Scientist: The target is a helix-turn-helix transcriptional regulator from Sphingobacterium, possibly just one domain of it.

Its sequence is: MKKFSATITRDNIFILVRYSGLTLEEFGNIMGLSKRWIQYLKEGKYDFDIPSIEKASSFFNVPFTKLTTTIVKPSFGYRKMLESYHKNNIEYSKILSEPPSIPYLIEFILMRDPDFTTRTEMEIKDIRKIISKYDLTYKGSSLSTELQKSDFVEFWPHPTKNRTNLYKARI

The starting minibinder, 85 residues long, is: GKKLFKKIKKLIKKLFPHNKKERKQQITYLKILIKEAKESNDKQEIKEFFYNFIDYLASKVKDDSKDFDKLKKLFKKLIKELLKQ

Backbone model:
Amino acid sequence: MKKFSATITRDNIFILVRYSGLTLEEFGNIMGLSKRWIQYLKEGKYDFDIPSIEKASSFFNVPFTKLTTTIVKPSFGYRKMLESYHKNNIEYSKILSEPPSIPYLIEFILMRDPDFTTRTEMEIKDIRKIISKYDLTYKGSSLSTELQKSDFVEFWPHPTKNRTNLYKARI
Amino acid sequence: GKKLFKKIKKLIKKLFPHNKKERKQQITYLKILIKEAKESNDKQEIKEFFYNFIDYLASKVKDDSKDFDKLKKLFKKLIKELLKQ
């Protein structure tokens, strides 16, 4: 018997956020919740309430009963499906037309690009050049922060340049 | 039907007599389950929606009362109506 689980609900929602390429701020705007509150939910300090789960169910196009009871596995093309699903919603279309989140960029774009995955070391400027192939631009401080947090990326200090890191895809 | 839904709503309100916000959330959840049950072709799935709702309500209140017994009986009727669709 499938049972309502706050933990499954949380895990599902943040899996869907990841595959949709939403930032936590963008997801918060969709939910009518602050970025800080979204972070508390992600950390498990609080559970999603019923109205919030309903909003997430509607936005992500996943039935409420599935979202709350069963681990979801979205496909690689989920962001594109979501753009199409919401094409007639002005607010959601605007959010989904922005560049995807940096975690999405790393996992679903860079890790699928041989220029990123085969190089033995890269500075941020090298990574920005790879990203520019996709007509995307991100702030360097945001990019370096997210690269350093990512399970897909190794980093270490540059041997001769102060306050500079080198990066490599974790294979 | 609408008569059965109103009876169930009344019992849910009785379980949360001093928490208007919680009553609204539980009624919202019930409405969602009915909507999704109407879209389902799986008899076991429809039953699970409402058994899970009963378990969820039980986790929110310390109640082993006649009200929960009445609620279970009303859900059996609701399930039968939904299976006729």
């Amino acid at each position: 018997m499938k049972k309502f689980s706050a933990t499954i609900t949380r895990d599902n929602i943040f899996i869907l956020v990841r595959y949709s390429g939403l930032t936590l701020e963008e997801f918060g705007n969709i939910m009518g919740l602050s970025k800080r509150w979204i972070q508390y939910l992600k950390e498990g300090k609080y559970d999603f309430d019923i109205p919030s789960i309903e909003k997430a169910s509607s936005f992500f196009n996943v039935p409420f009963t599935k979202l709350t009871t069963t681990i979801v596995k979205p496909s690689f093309g989920y962001r594109k499906m979501l753009e199409s699903y919401h094409k007639n919603n002005i607010e959601y279309s605007k959010i989904l037309s922005e560049p995807p989140s940096i975690p999405y960029l790393i996992e679903f774009i860079l890790m699928r690009d041989p220029d990123f995955t085969t190089r033995t070391e890269m500075e941020i400027k090298d990574i920005r050049k790879i990203i520019s192939k996709y007509d995307l631009t991100y702030k360097g401080s945001s990019l370096s922060t997210e690269l350093q947090k990512s399970d897909f990326v190794e980093f270490w200090p540059h041997p001769t340049k102060n306050r500079t890191n080198l990066y490599k895809a974790r294979i | 039907g609408k008569k059965l839904f109103k009876k169930i709503k009344k019992l849910i309100k009785k379980l949360f007599p001093h928490n208007k916000k919680e009553r609204k959330q539980q009624i919202t959840y019930l409405k969602i389950l009915i909507k999704e049950a109407k879209e389902s072709n799986d008899k076991q799935e429809i039953k699970e929606f409402f058994y899970n709702f009963i378990d969820y309500l039980a986790s929110k209140v310390k109640d082993d009362s006649k009200d929960f017994d009445k609620l279970k009986k009303l859900f059996k009727k609701l399930i039968k109506e939904l299976l006729k669709q």

Where is the site?

Colleague: It spans the target's N-terminal loop, M1 to F4, loop residues D49 and P63, and helical residues I50, P51, E54, F64, T65, T68 and T69. The binder faces it with helices 2 and 3. All structures and binding effects here are computed estimates, untested by experiment.

Scientist: The first candidate combines I32L, L33F, E48G and N52S. On binder helix 2, I32 rests against target E54 and F64, and L33 grazes T65. On helix 3, E48 grazes target M1 and N52 hydrogen-bonds to the K2 backbone. Do these substitutions disrupt association?

Colleague: Yes, severely, in the prediction. No reliable pose emerges, so the cause can't be traced to one substitution.

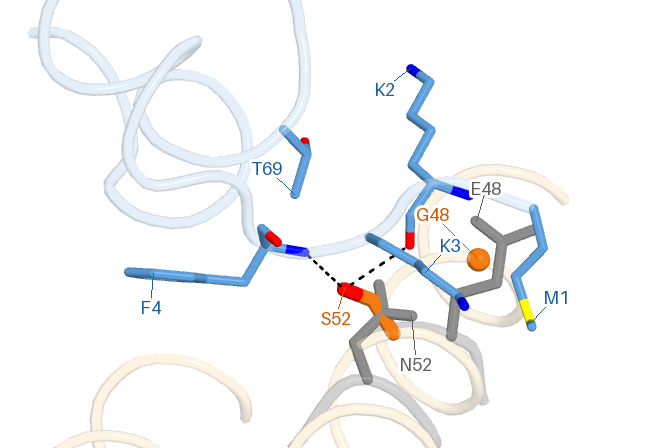
N52S and E48G near target M1 to F4 and T69, with old side chains gray, new ones orange and target residues blue. Here and below, any dashes link polar atoms that lie close in one sampled model; some don't hold up in repeat predictions, and the text doesn't count them.

Scientist: Next come E36D, E48R, D55A and Y56M. Binder E36, on helix 2, contacts target P63 and hydrogen-bonds to F64 and T65. On helix 3, E48 and D55 brush target M1, and Y56 lies against F4. Is this the better binder?

Colleague: No, it is predicted to be far worse, and it docks differently. Binder D36 now bonds to target S34 and R36, binder R48 hydrogen-bonds to target N29, and A55 and M56 have no steady partners. Aspartate may be too short for the original hydrogen bonds, but it isn't tested alone.

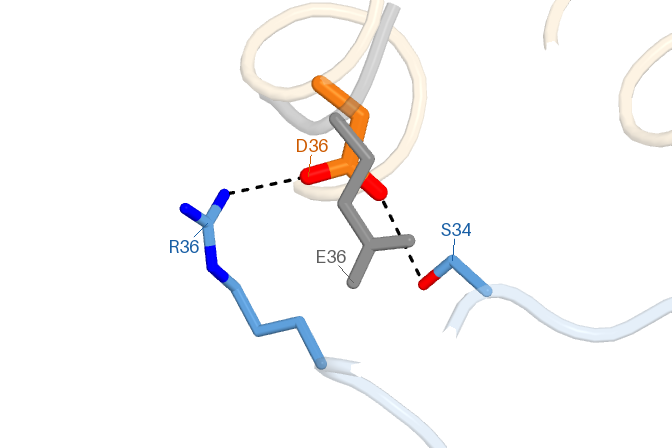
E36D with target S34 and R36, the earlier binder overlaid on this candidate's pose.

Scientist: Take E48Y alone, where the glutamate only skims target M1. Does binding rise?

Colleague: No, predicted binding falls sharply, with no dependable pose. That light contact doesn't explain it. Perhaps an acid suits the target's lysine-rich N-terminus.

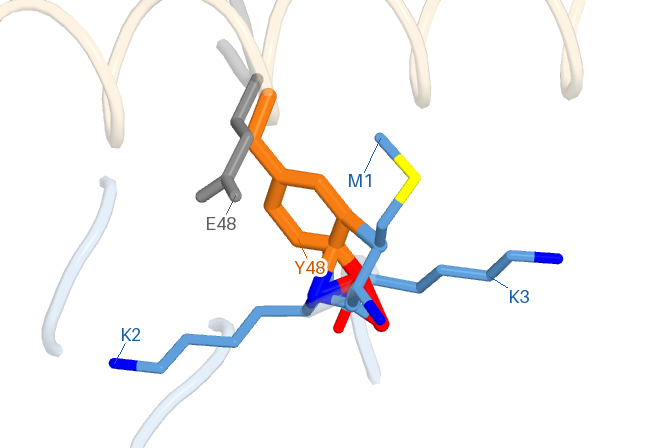
E48Y near target M1, K2 and K3.

Scientist: N52A removes the amide that bonds to the target's K2 backbone. True or false: binding changes very little.

Colleague: True, as modeled. Binder A52 and D55 both settle against target K3, so the hydrogen bond seems dispensable. The starting design remains the current lead.

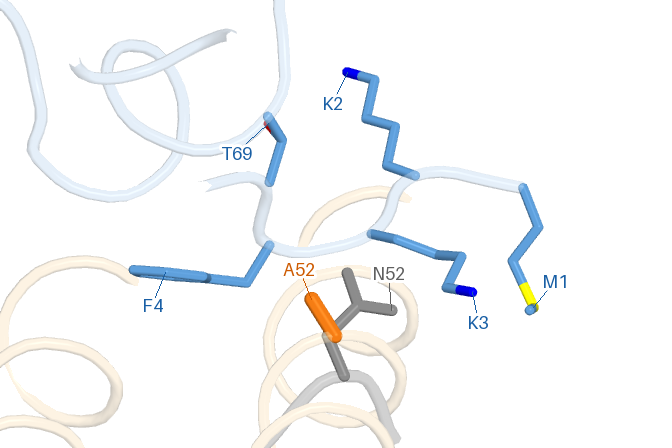
N52A beside target M1 to F4 and T69.

Scientist: Which way, if any, does N52P move binding, replacing that same asparagine?

Colleague: It is predicted to stay put, so proline isn't kept. P52 touches target K2, F4 and T69, while binder D55 gains K3 and Y56 gains I50. That packing may offset the lost bond and proline's usual cost in a helix.

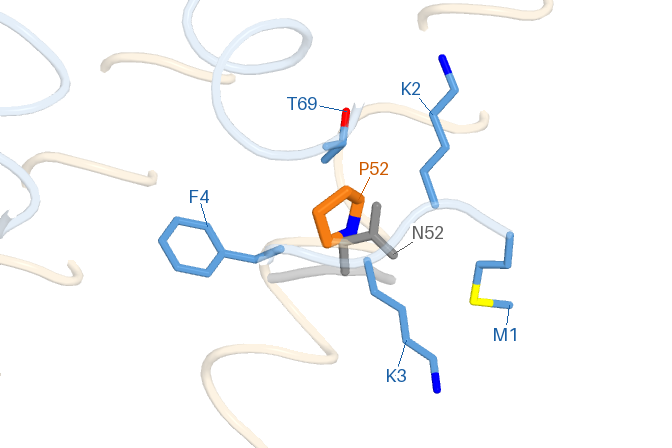
N52P beside target M1 to F4 and T69.

Scientist: Now Q25M, I32A, L33I and D55S. Binder Q25, on helix 2, lies against target I50 and P51 and hydrogen-bonds to the I50 backbone. I32 meets target E54 and F64, while L33 and D55 are peripheral. Is association disrupted?

Colleague: Yes, the prediction is far worse, with no trustworthy pose. Alanine at 32 could leave a gap over target F64, though the other substitutions may contribute.

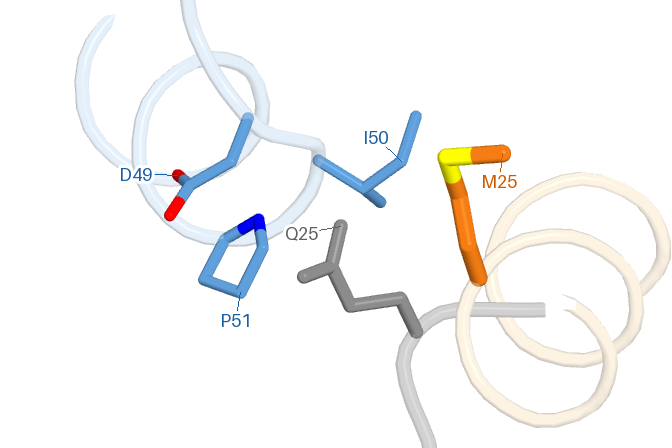
Q25M near target D49, I50 and P51.

Scientist: Consider Q25R, Y29A, E48V and Y51F. Binder Q25 meets target I50 and P51, and Y29, also on helix 2, nestles against F4, I50 and F64. E48 and Y51, on helix 3, touch target M1. Is this candidate better?

Colleague: No, it is predicted to be much worse and finds no convincing pose. Stripping the ring from that hydrophobic cluster is a plausible cause, but not an isolated one.

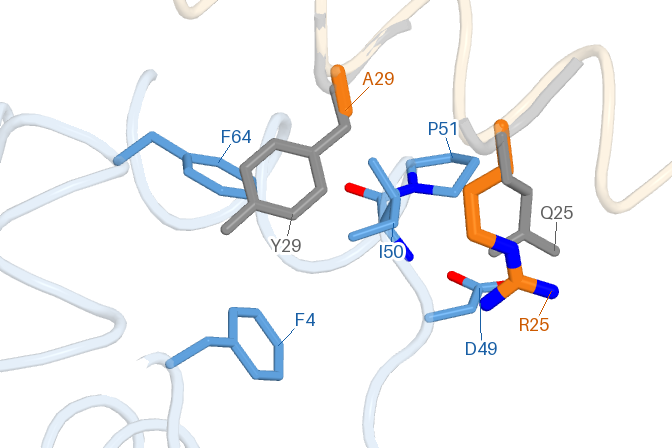
Q25R and Y29A laid onto the earlier design's pose, with target F4, D49, I50, P51 and F64.

Scientist: Y29W alone enlarges the ring that meets target F4, I50 and F64. Does binding rise?

Colleague: No, it falls steeply in the model. W29 keeps those partners, but binder Y56 loses target F4. The bulkier ring may crowd a space that fits tyrosine.

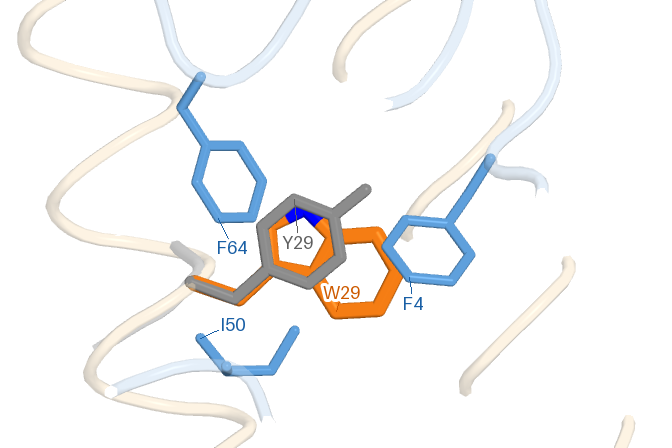
Y29W among target F4, I50 and F64.

Scientist: Q25D puts an acid in place of the glutamine that contacts target P51 and bonds to the I50 backbone. True or false: little changes.

Colleague: False; predicted binding improves, and this becomes the current lead. D25 stays against target I50 and P51, but loses the hydrogen bond and sits near the like-charged D49. However, binder K21 on helix 2 gains a salt bridge to D49. The aspartate may help position that lysine, outweighing the repulsion.

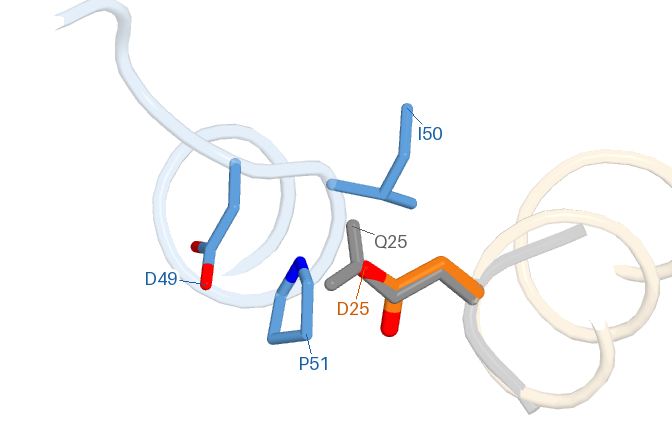
Q25D near target D49, I50 and P51.

Scientist: Binder T28, on helix 2, touches only target I50. Which way does T28L move binding?

Colleague: Upward, by prediction, so L28 joins D25 in the current lead. Leucine reaches target I50, P51 and E54. It probably covers more nonpolar surface, and it also favors a helix more than threonine does.

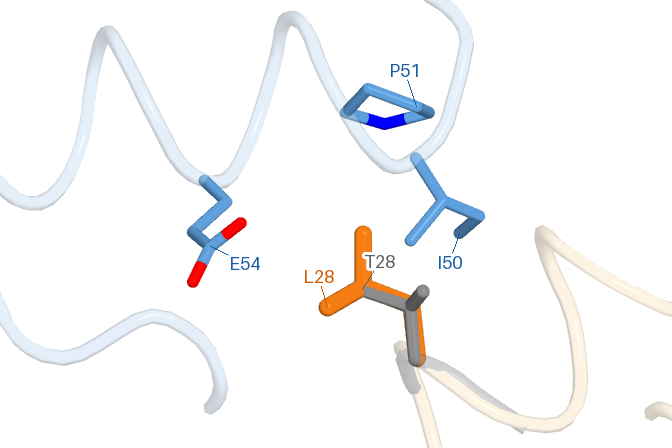
T28L with target I50, P51 and E54.

Scientist: In this background, binder N52 touches target M1 and bonds to the K2 backbone. Does N52A disrupt association here?

Colleague: No, modeled association is essentially unaffected. Alanine again rests on target K3, apparently a fair exchange, and the current lead keeps N52.

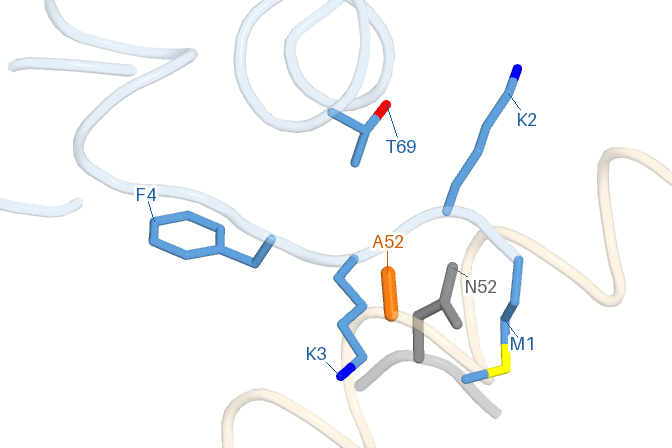
N52A in the D25 and L28 background, beside target M1 to F4 and T69.

Scientist: Next are L28V, Y29F, E36Q and F49Y. Binder L28 and Y29 cover the patch around target I50, E36 bonds to F64 and T65, and F49, on helix 3, leans on T65. Is this a better binder?

Colleague: No, it is predicted to be far worse, with no credible pose. Each substitution looks conservative, but together they shorten a side chain, remove a charge, and remove one hydroxyl while adding another. Their effects can't be separated.

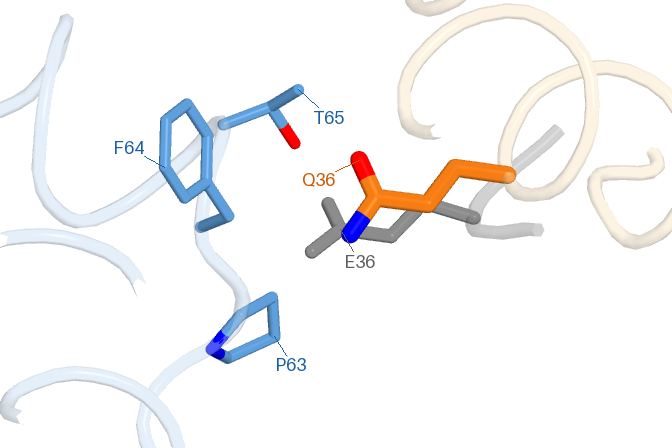
E36Q near target P63, F64 and T65.

Scientist: I32M alone replaces the isoleucine lying against target E54 and F64. Does binding rise?

Colleague: No, computed binding drops a long way. M32 touches the same residues, so the contacts don't explain it. The fit may depend on isoleucine's particular branched shape.

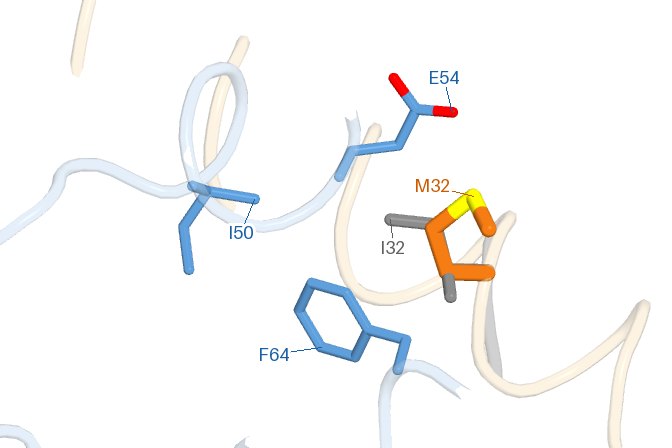
I32M with target I50, E54 and F64.

Scientist: Now L28Q, L33V, E36L and N52T. Binder L28 covers target I50, P51 and E54, L33 grazes T65, E36 bonds to F64 and T65, and N52 bonds to K2. True or false: binding barely changes.

Colleague: False; predicted binding deteriorates. Q28 keeps target I50 and hydrogen-bonds to E54, but both it and binder D25 lose P51. V33 has no steady contact, L36 merely brushes T65, and T52 retains the K2 bond. New contacts with target D49 and M1 don't appear to compensate. The lost packing and E36 hydrogen bonds are likely contributors.

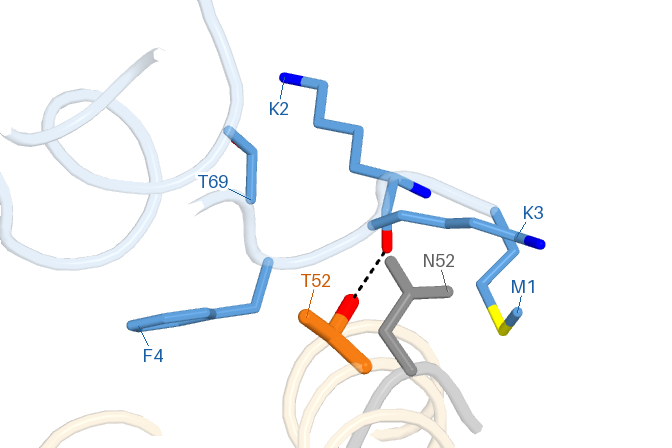
N52T beside target M1 to F4 and T69.

Scientist: Take F49N, N52A, Y56L and K80E. Binder F49 leans on target T65, N52 meets M1 and K2, and Y56 meets F4. K80, on helix 4, has no steady target contact. Which way does binding move?

Colleague: Upward in the prediction, and the whole set enters the current lead. Binder N49 hydrogen-bonds to target K2 and T65, A52 rests on K2 and K3, L56 keeps F4, and E80 stays off the interface. Binder E45 gains a salt bridge to target K2, E48 packs against that lysine, and K21 adds packing on target D49. The polar network around K2 may explain the gain, but no single substitution can take credit.

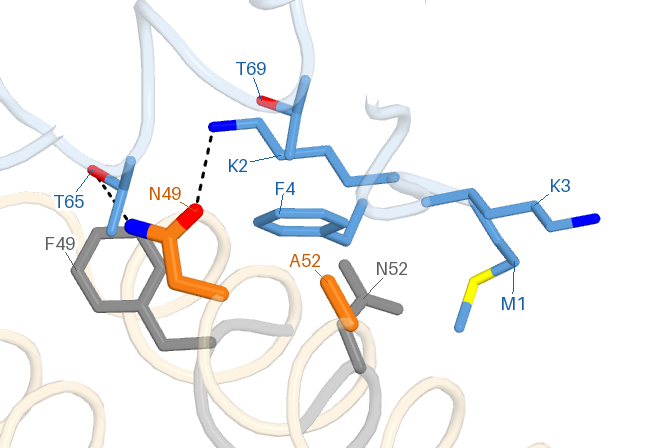
N52A and F49N with target M1 to F4, T65 and T69.

Scientist: Binder L56 lies against target F4. Does L56Q disrupt association?

Colleague: No, predicted association is about the same. Q56 also touches F4, suggesting this contact doesn't demand a hydrophobic side chain. Leucine is retained.

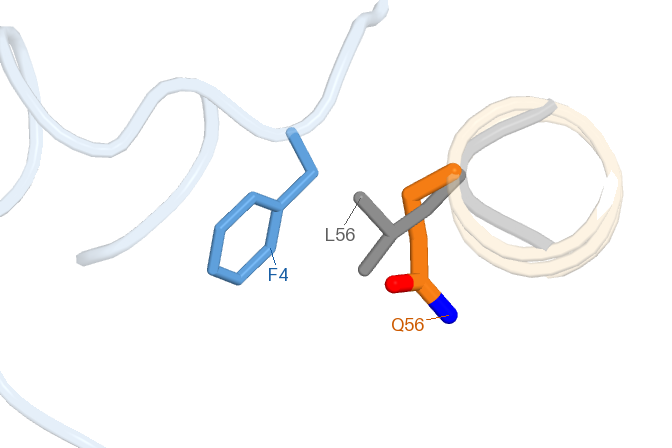
L56Q beside target F4.

Scientist: Which design is best overall?

Colleague: The one carrying Q25D, T28L, F49N, N52A, Y56L and K80E. It is predicted to bind far better than the start, with a confidently modeled interface.

Its sequence is: GKKLFKKIKKLIKKLFPHNKKERKDQILYLKILIKEAKESNDKQEIKENFYAFIDLLASKVKDDSKDFDKLKKLFKKLIEELLKQ

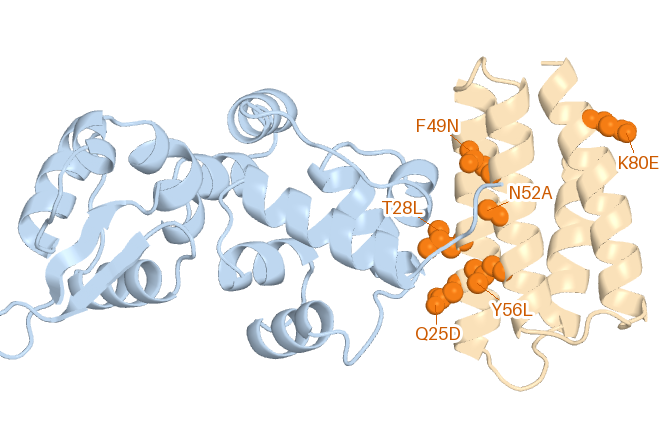
The final complex, with the target pale blue, the binder pale orange and side chains that differ from the start as orange spheres.

Scientist: So what does this target want from a binder?

Colleague: The predictions favor a closely fitted hydrophobic core on binder helix 2: leucine at 28 over target I50 and P51, tyrosine at 29 against F4, I50 and F64, and isoleucine at 32 against E54 and F64. At one edge, they favor aspartate at 25, with K21 pairing with target D49. At the other, E36 hydrogen-bonds to the target's F64 backbone and T65, though its substitutions appear only in combinations.

On helix 3, the favored design surrounds target K2 with acidic and polar side chains: binder E45, E48 and N49. Positions 52 and 56 look more forgiving, accepting asparagine, alanine or proline at 52 and leucine or glutamine at 56.

The predictions argue against tryptophan at 29, methionine at 32 and tyrosine at 48, each very costly alone. They also argue against assuming that a similar side chain, or one touching the same partners, will fit equally well.